User: How can a nanobody grip a surface that mixes greasy helical side chains with polar, lysine-bearing loops? That is the problem at this site on the BAH domain of mouse origin recognition complex subunit 1.

Target: IHIKVGQFVLIQGEDNKKPYVAKLIELFQNGAEVPPKKCARVQWFVRFLEIPVSKRHLLGRSPPAQEIFWYDCSDWDNKINVETIIGPVQVVALAPEEVIPVDQKSEETLFVKLSWNKKDFAPLPPE

Starting nanobody: EVQLVESGGGVVQPGGSLRLSCAASGFSISNYVMYWYRQAAGIERELIASIEVKGDTYYVDSVKGRFTISRDNSENTMYLQMNSLRAEDTGLYYCAALPEDPSYQEYYPTLFYWGQGTLVTVSS

Folding the sequences together gives this model.
């Protein structure tokens, strides 16, 4: 699979759970290992059900299954082994007022409107 | 077939009380966060209260102290006790359910199960 910076990817997670979603920020090689391993630095996104149950009410609305949230927190390791990438995924950024087009035939396109910083939902960071 | 059915709505004077019920069928609420939403005319549906599997609750400020959400897993039913009702509480009240654990997510186009709503009218 060919990968490049700026691409959105699905990353292998735990059994019985949906894959993690990330954007590739940087590709590099870990020269400290033998043989050297290909790595990526990523921007994480979270699915609504990955948000702690006690905090979900902070959104104030019921998101569709296709809505994901920019993970705006530095506590999660953002370096991954490229071998954990399952494949590409399409992610579309929307303004807060835009309606997410829910298509019962397609679960492949994900949408982002807001960030999650472990305390609250907030606007997406400036590009 | 999964179904949520609200009941207990009606017409009440300001300061009065109502008790809403949400009966679930086709699934067990024991693994779900349960919600009450309210929709006034011309306004988007808003979350007003929730109750977690373990019983922890949340209320929006406008209903805090007046409304009490509860659940009875053995009856597969959720309740909303509404006291000190005000005109602004008028609206269509919906119950909703969302899995607490991501491992229970199924092939649904939406995350939430929804009821059809029960109307509450508070009028002088």
């Amino acid at each position: 699979i060919h990968i490049k910076v700026g691409q959105f990817v699905l990353i292998q997670g735990e059994d019985n759970k949906k894959p993690y979603v990330a954007k590739l920020i940087e590709l590099f090689q870990n020269g400290a290992e033998v043989p050297p391993k290909k790595c990526a630095r990523v921007q994480w996104f979270v699915r609504f059900l990955e948000i702690p149950v006690s905090k979900r009410h902070l959104l104030g609305r019921s998101p569709p299954a296709q809505e994901i949230f920019w993970y705006d927190c530095s506590d999660w390791d953002n370096k991954i082994n490229v071998e954990t990438i399952i494949g590409p995924v399409q992610v579309v950024a929307l303004a807060p007022e835009e309606v997410i087009p829910v298509d019962q035939k397609s679960e492949e396109t994900l949408f982002v409107k807001l960030s999650w910083n472990k305390k609250d939902f907030a606007p997406l960071p400036p590009e | 077939e999964v179904q949520l059915v609200e009941s207990g709505g009606g017409v009440v004077q300001p300061g009065g009380s109502l008790r809403l019920s949400c009966a679930a069928s086709g699934f067990s609420i024991s693994n779900y966060v349960m919600y009450w939403y309210r929709q006034a005319a011309g306004i988007e549906r808003e979350l007003i209260a929730s109750i977690e599997v373990k019983g922890d609750t949340y209320y929006v400020d406008s209903v805090k102290g007046r409304f009490t959400i509860s659940r009875d897993n053995s009856e597969n039913t959720m309740y909303l006790q509404m006291n000190s009702l005000r005109a602004e509480d008028t609206g269509l009240y919906y119950c909703a359910a969302l899995p607490e654990d991501p491992s229970y997510q199924e092939y649904y186009p939406t995350l939430f199960y929804w009821g059809q709503g029960t109307l509450v009218t508070v009028s002088s």

Reply: It has to cover the hydrophobic groups while leaving polar ones a partner or access to water. All structures and outcomes here come from computational prediction, not measurement. Numbering runs sequentially along each chain, without an antibody scheme.

User: The binder's Phe112, in CDR3, rests against target Phe48, Ser62 and Pro63. In which direction does Phe112Tyr push binding?

Reply: Nowhere; predicted binding stays about level. Tyrosine loses target Pro63 but keeps the other partners, suggesting that either ring can serve. The start remains the working design.

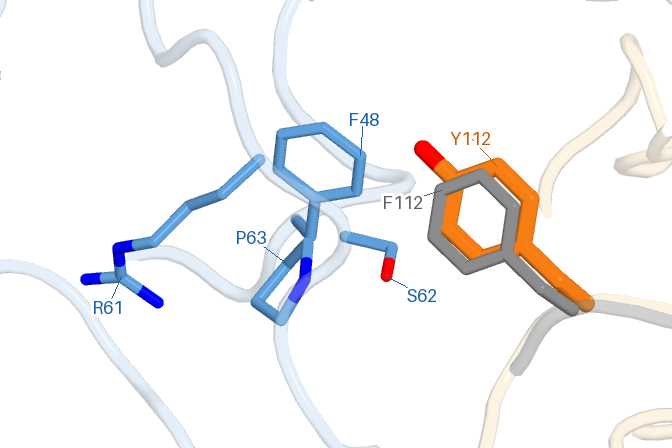
Phe112Tyr near target Phe48, Ser62 and Pro63, with the old side chain gray, the new orange and target residues blue. Throughout, dashed lines are the polar contacts of just the one model drawn; the discussion ignores those that don't recur across predictions.

User: Gln105 in CDR3 contacts target Lys18 and Leu49. Any binding benefit from Gln105Val?

Reply: No predicted benefit, no harm, so it is not adopted. Valine only grazes target Asn16, while binder Tyr104 takes over the old contacts, perhaps compensating.

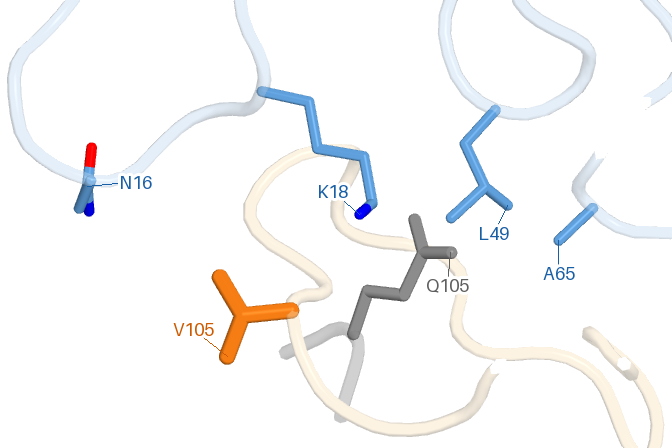
Gln105Val with target Asn16, Lys18 and Leu49.

User: Glu52 in CDR2 meets target Val53 and Ser54. In CDR3, Pro99's backbone hydrogen-bonds to target Arg56, and Pro109 touches target Gln104. Does Glu52Asn + Pro99Glu + Pro109Tyr + Phe112Thr compromise recognition?

Reply: Yes, predicted recognition is severely compromised. No reliable pose emerges, and the blame cannot be assigned to one edit.

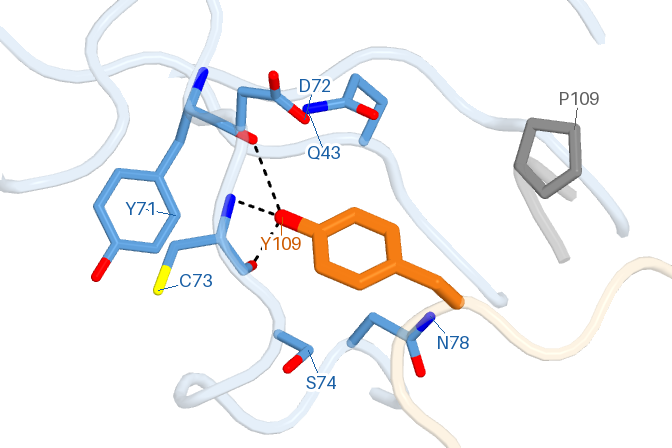
Pro109Tyr near target Tyr71, Asp72 and Cys73, with the earlier binder overlaid.

User: Take binder Pro109 alone, beside target Gln104. Does Pro109Gly render the binder less effective?

Reply: No; it is predicted to be about equally effective. Glycine makes a backbone hydrogen bond with target Ala65, perhaps offsetting the lost packing. The working design is unchanged.

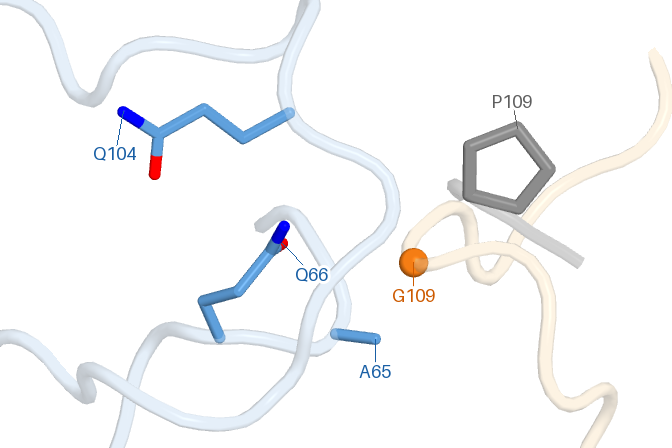
Pro109Gly with target Ala65, Gln66 and Gln104.

User: Tyr58 in CDR2 lies against target His57. Is this binder improved by Tyr58Lys?

Reply: It appears not; predicted binding worsens greatly, with no dependable placement. A flexible, charged chain probably cannot replace a ring packed against histidine. Tyrosine stays.

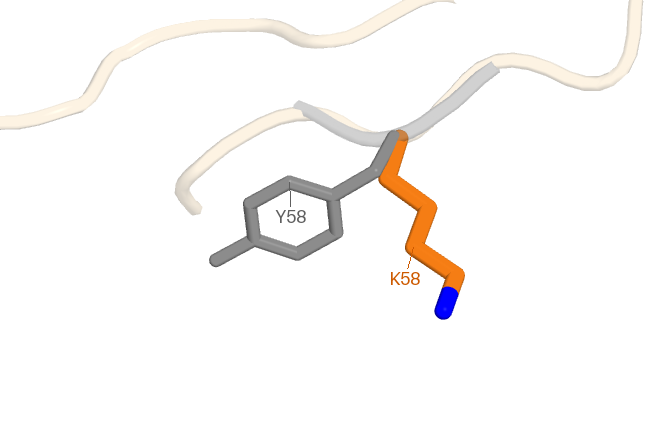
Tyr58Lys, with the earlier binder overlaid.

User: In CDR1, Ser28 has no steady contact and Val33 grazes target Val53. Tyr107 in CDR3 also lacks a partner. Which way does Ser28Thr + Val33Thr + Tyr107Ser + Pro109Gly push binding?

Reply: Upward in the prediction, and this becomes the working design. Binder Gly109 brushes target Ala65 and Gln66, while the other edited positions gain nothing. The contacts do not explain the improvement.

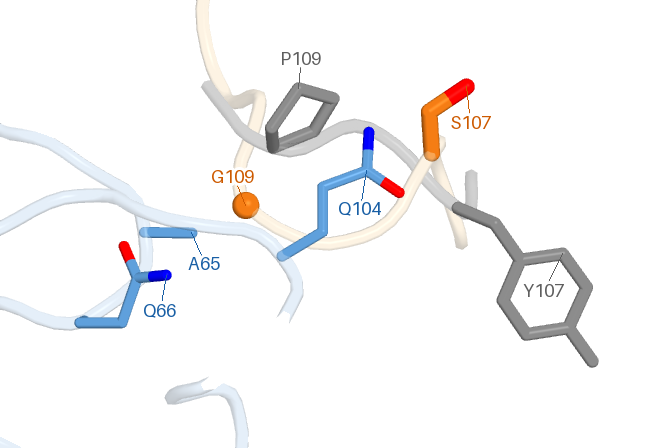
Pro109Gly and Tyr107Ser with target Ala65, Gln66 and Gln104.

User: In CDR3, Leu98 contacts target Phe48 and Leu49, Glu106 grazes target Lys18, and Tyr108 meets target Glu107. Any benefit from Leu98Phe + Glu106Tyr + Tyr108Ala + Phe112Arg?

Reply: None. It's a large predicted liability, leaving the pose uncertain. Disturbed packing around target Phe48 is plausible, but no edit is isolated.

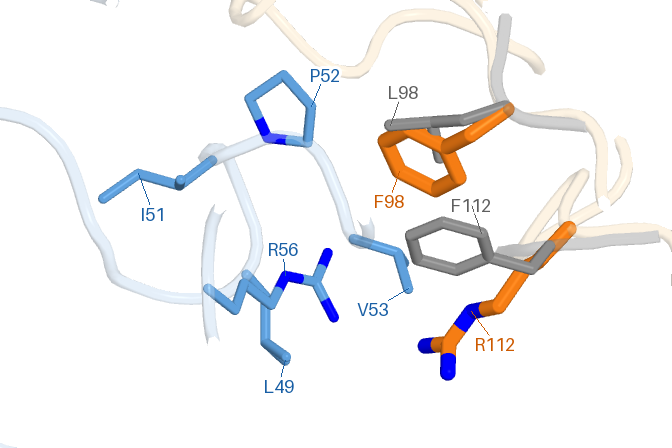
Leu98Phe and Phe112Arg near target Leu49, Val53 and Arg56, with the earlier binder overlaid.

User: Ser103 in CDR3 touches target Lys17, and binder Gln105 now skims the same loop. Does Ser103Gln + Gln105Glu + Glu106Arg + Tyr108Asn compromise recognition?

Reply: Yes, modelled recognition suffers badly, with no trustworthy pose. Arginine near target Lys18 might be repelled, though any of these edits could contribute.

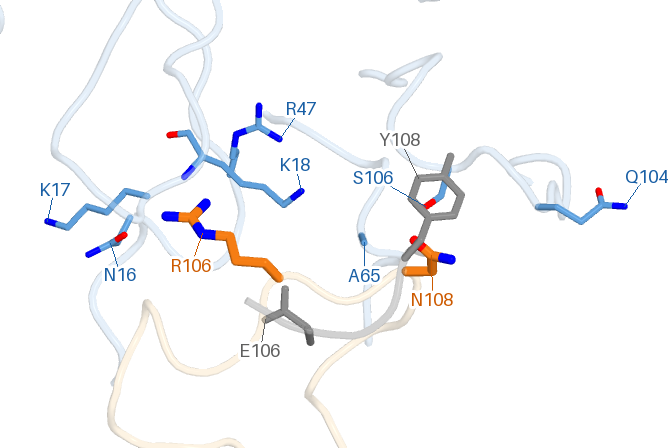
Tyr108Asn and Glu106Arg with target Lys17, Lys18 and Ala65.

User: Binder Glu52 sits against target Val53 and Ser54. Does Glu52Asp render the binder less effective?

Reply: Yes, it is predicted to be far less effective, and its placement is unresolved. The charge is unchanged, so glutamate's extra reach probably matters.

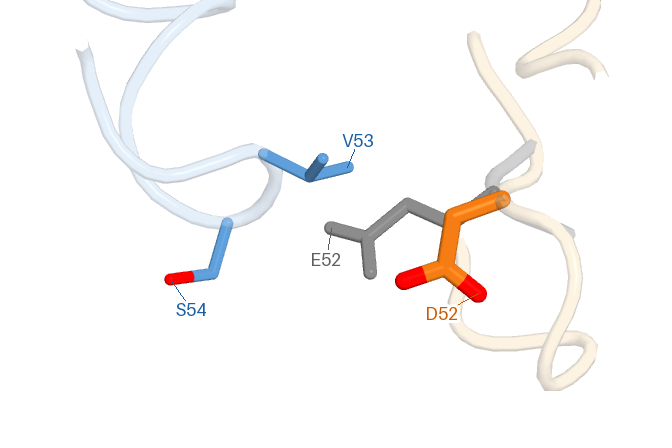
Glu52Asp with target Val53 and Ser54.

User: Is this binder improved by Tyr58Ala, which removes the ring beside target His57?

Reply: It appears not; computed binding worsens sharply, without a reliable pose. Both lysine and alanine fall short, suggesting that the ring's packing is needed.

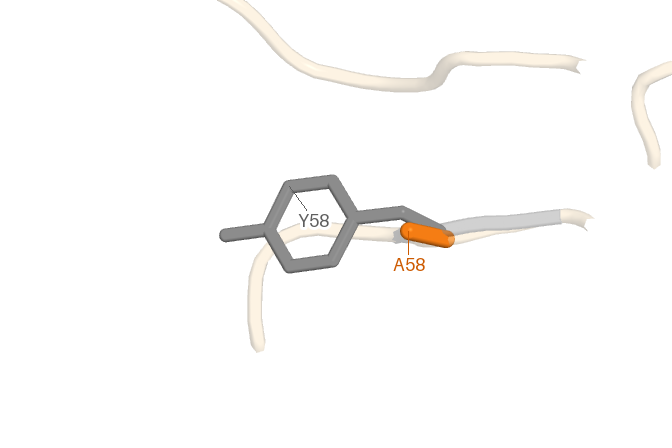
Tyr58Ala, with the earlier binder overlaid.

User: Binder Gln105 only brushes target Asn16, Lys17 and Lys18. Which way does Gln105Val push binding in this background?

Reply: Upward as modelled, and it joins the working design. Valine settles against target Lys18, binder Tyr104 gains target Leu49, and binder Glu106 gains target Ala65. The same edit is neutral in the starting design, so its value apparently depends on the intervening changes.

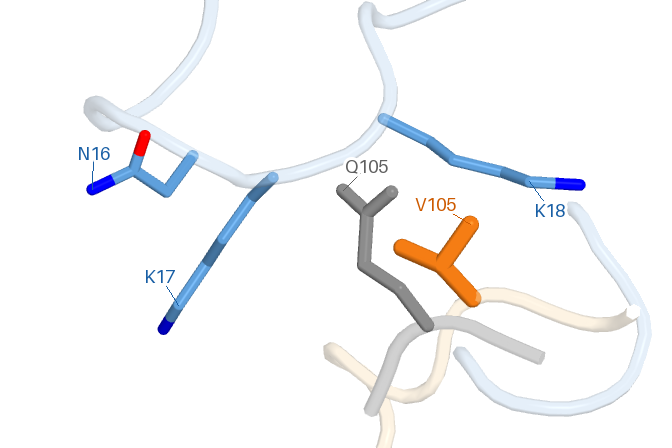
Gln105Val with target Asn16, Lys17 and Lys18.

User: Asn31 in CDR1 has no lasting target contact. Any binding benefit from Asn31Tyr?

Reply: No predicted benefit and no real harm, probably because tyrosine finds no partner either. Asparagine stays.

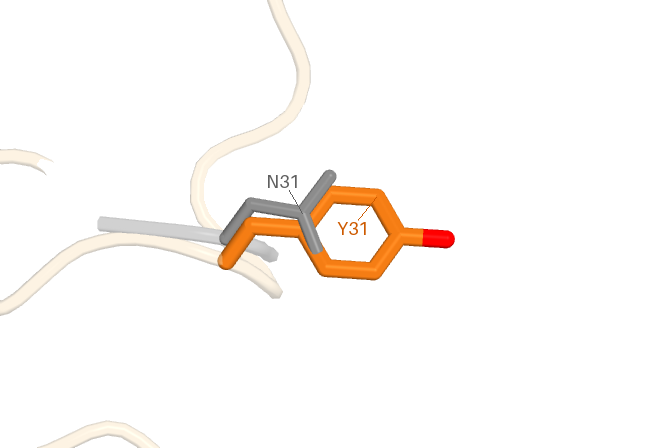
Asn31Tyr on the binder.

User: Asp56 in CDR2 also lacks a steady partner. Does Asp56Asn compromise recognition?

Reply: No, predicted recognition is essentially unaffected. Contacts shift elsewhere, but asparagine remains unengaged, so this charge seems unimportant. The edit is not kept.

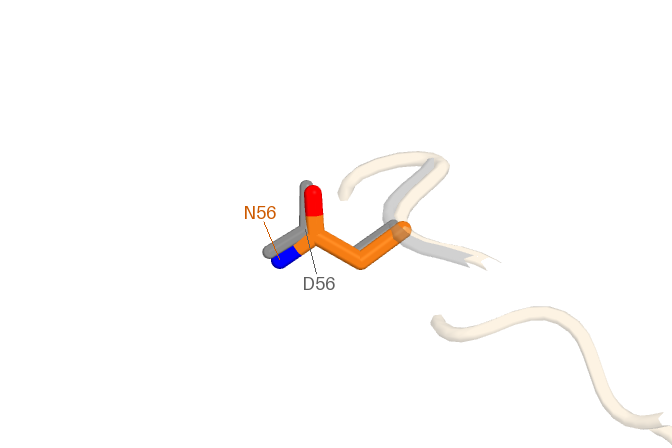
Asp56Asn on the binder.

User: Binder Ser103 lies against target Lys17. Does Ser103Glu render the binder less effective?

Reply: Yes, it is predicted to be less effective. Glutamate touches target Asn16 and Lys17 without forming a salt bridge. Binder Glu100 loses its backbone hydrogen bond to target Arg56, which may be the cost.

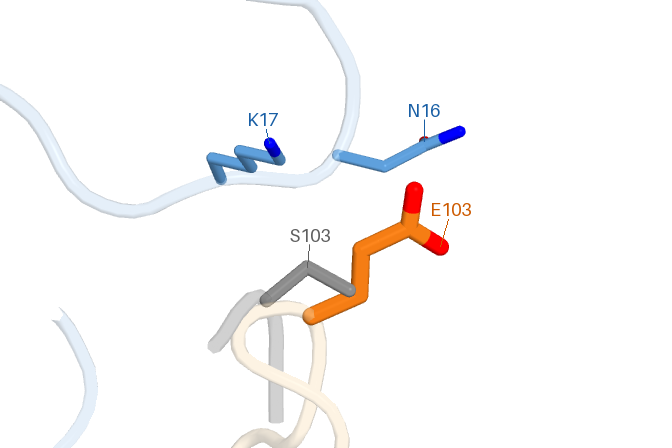
Ser103Glu with target Asn16 and Lys17.

User: Binder Gly109 now shares a backbone hydrogen bond with target Ala65. Is this binder improved by Gly109Pro?

Reply: It appears not; predicted binding drops steeply. Proline keeps that bond and touches target Val102, but binder Ser103, Glu106 and Leu111 lose packing partners. Since glycine and proline fare about equally in the starting design, the edited loop may have come to need glycine's flexibility.

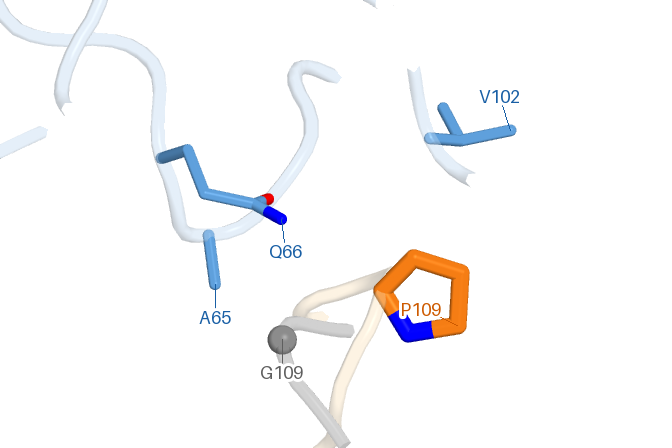
Gly109Pro with target Ala65, Gln66 and Val102.

User: Pro102 in CDR3 skims target Leu49 and Glu50. In which direction does Pro102Glu push binding?

Reply: Downward in the prediction. Glutamate forms a salt bridge with target Lys17, but binder Glu100 loses its bond to target Arg56, and binder Leu111 leaves target Leu49. Those losses probably outweigh the charge pair.

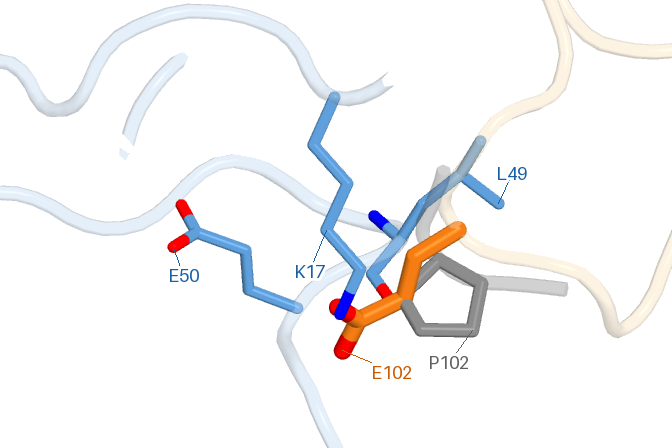
Pro102Glu with target Lys17, Leu49 and Glu50.

User: Thr110 in CDR3 lightly touches target Ala65. Any binding benefit from Thr110Gln?

Reply: Yes, a slight predicted benefit, and the edit enters the working design. Glutamine makes no lasting contact with the target, so the reason is unclear.

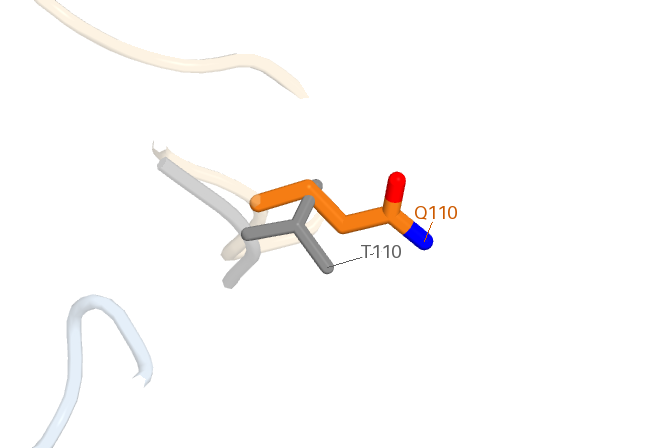
Thr110Gln on the binder.

User: Tyr104 in CDR3 rests on target Leu49. Does Tyr104Trp compromise recognition?

Reply: Yes, modelled recognition is compromised. Tryptophan keeps that contact, but binder Val105 loses target Lys18 and framework Leu47 loses target Gly60. The bulkier ring may shift the fit.

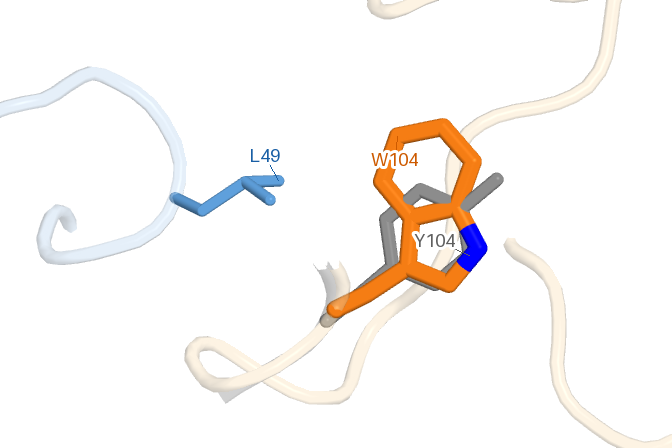
Tyr104Trp with target Leu49.

User: Glu100 in CDR3 touches target Val53 besides bonding to target Arg56, while the binder's own Val53, in CDR2, has no steady partner. Does Glu52Asp + Val53Thr + Glu100Asp + Gly109Pro render the binder less effective?

Reply: Yes, far less effective in the prediction. Binder Asp100 keeps both contacts, but binder Asp52 only grazes target Val53. Glu52Asp and Gly109Pro are each damaging alone, making them the likely causes.

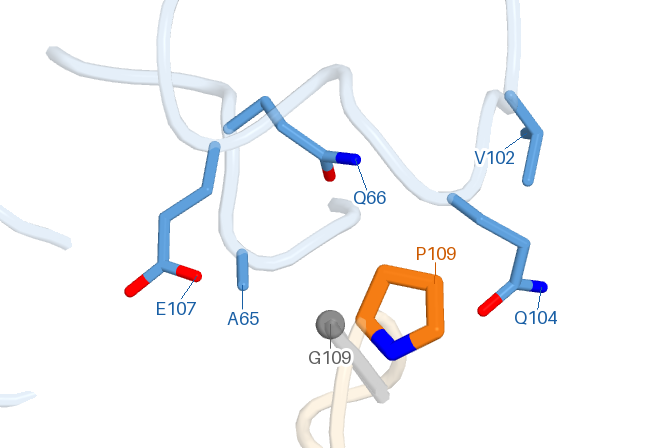
Gly109Pro with target Ala65, Gln66 and Val102.

User: Which design comes out best?

Reply: The one carrying Ser28Thr + Val33Thr + Gln105Val + Tyr107Ser + Pro109Gly + Thr110Gln. It is predicted to bind far better than the start, with a confidently modelled interface.

Final nanobody: EVQLVESGGGVVQPGGSLRLSCAASGFTISNYTMYWYRQAAGIERELIASIEVKGDTYYVDSVKGRFTISRDNSENTMYLQMNSLRAEDTGLYYCAALPEDPSYVESYGQLFYWGQGTLVTVSS

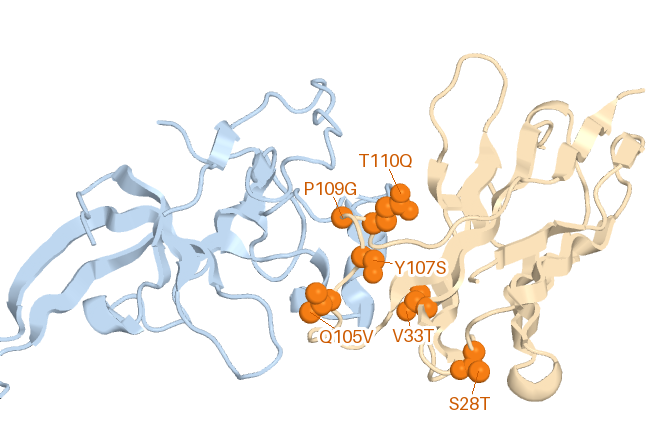
The final complex, with the target pale blue, the binder pale orange and changed side chains as orange spheres.

User: What does this target want from a binder?

Reply: The predictions favor hydrophobic cover over target Phe48 and Leu49, supplied by binder Leu98, Tyr104, Leu111 and Phe112, with tyrosine tolerated at 112. In CDR2, they favor Tyr58's ring against target His57 and Glu52's full length against target Val53 and Ser54. The backbones of binder Pro99 and Glu100 hold target Arg56, while framework Tyr37, Leu47 and Trp114 line the target stretch from His57 to Ser62.

In the edited CDR3, the predictions favor compact Val105 against target Lys18 and flexible Gly109 beside target Ala65. They disfavor restoring proline at binder position 109, enlarging 104 to tryptophan, shortening 52 or removing the ring at 58. They also disfavor glutamate at 102 or 103, however inviting the nearby target lysines look.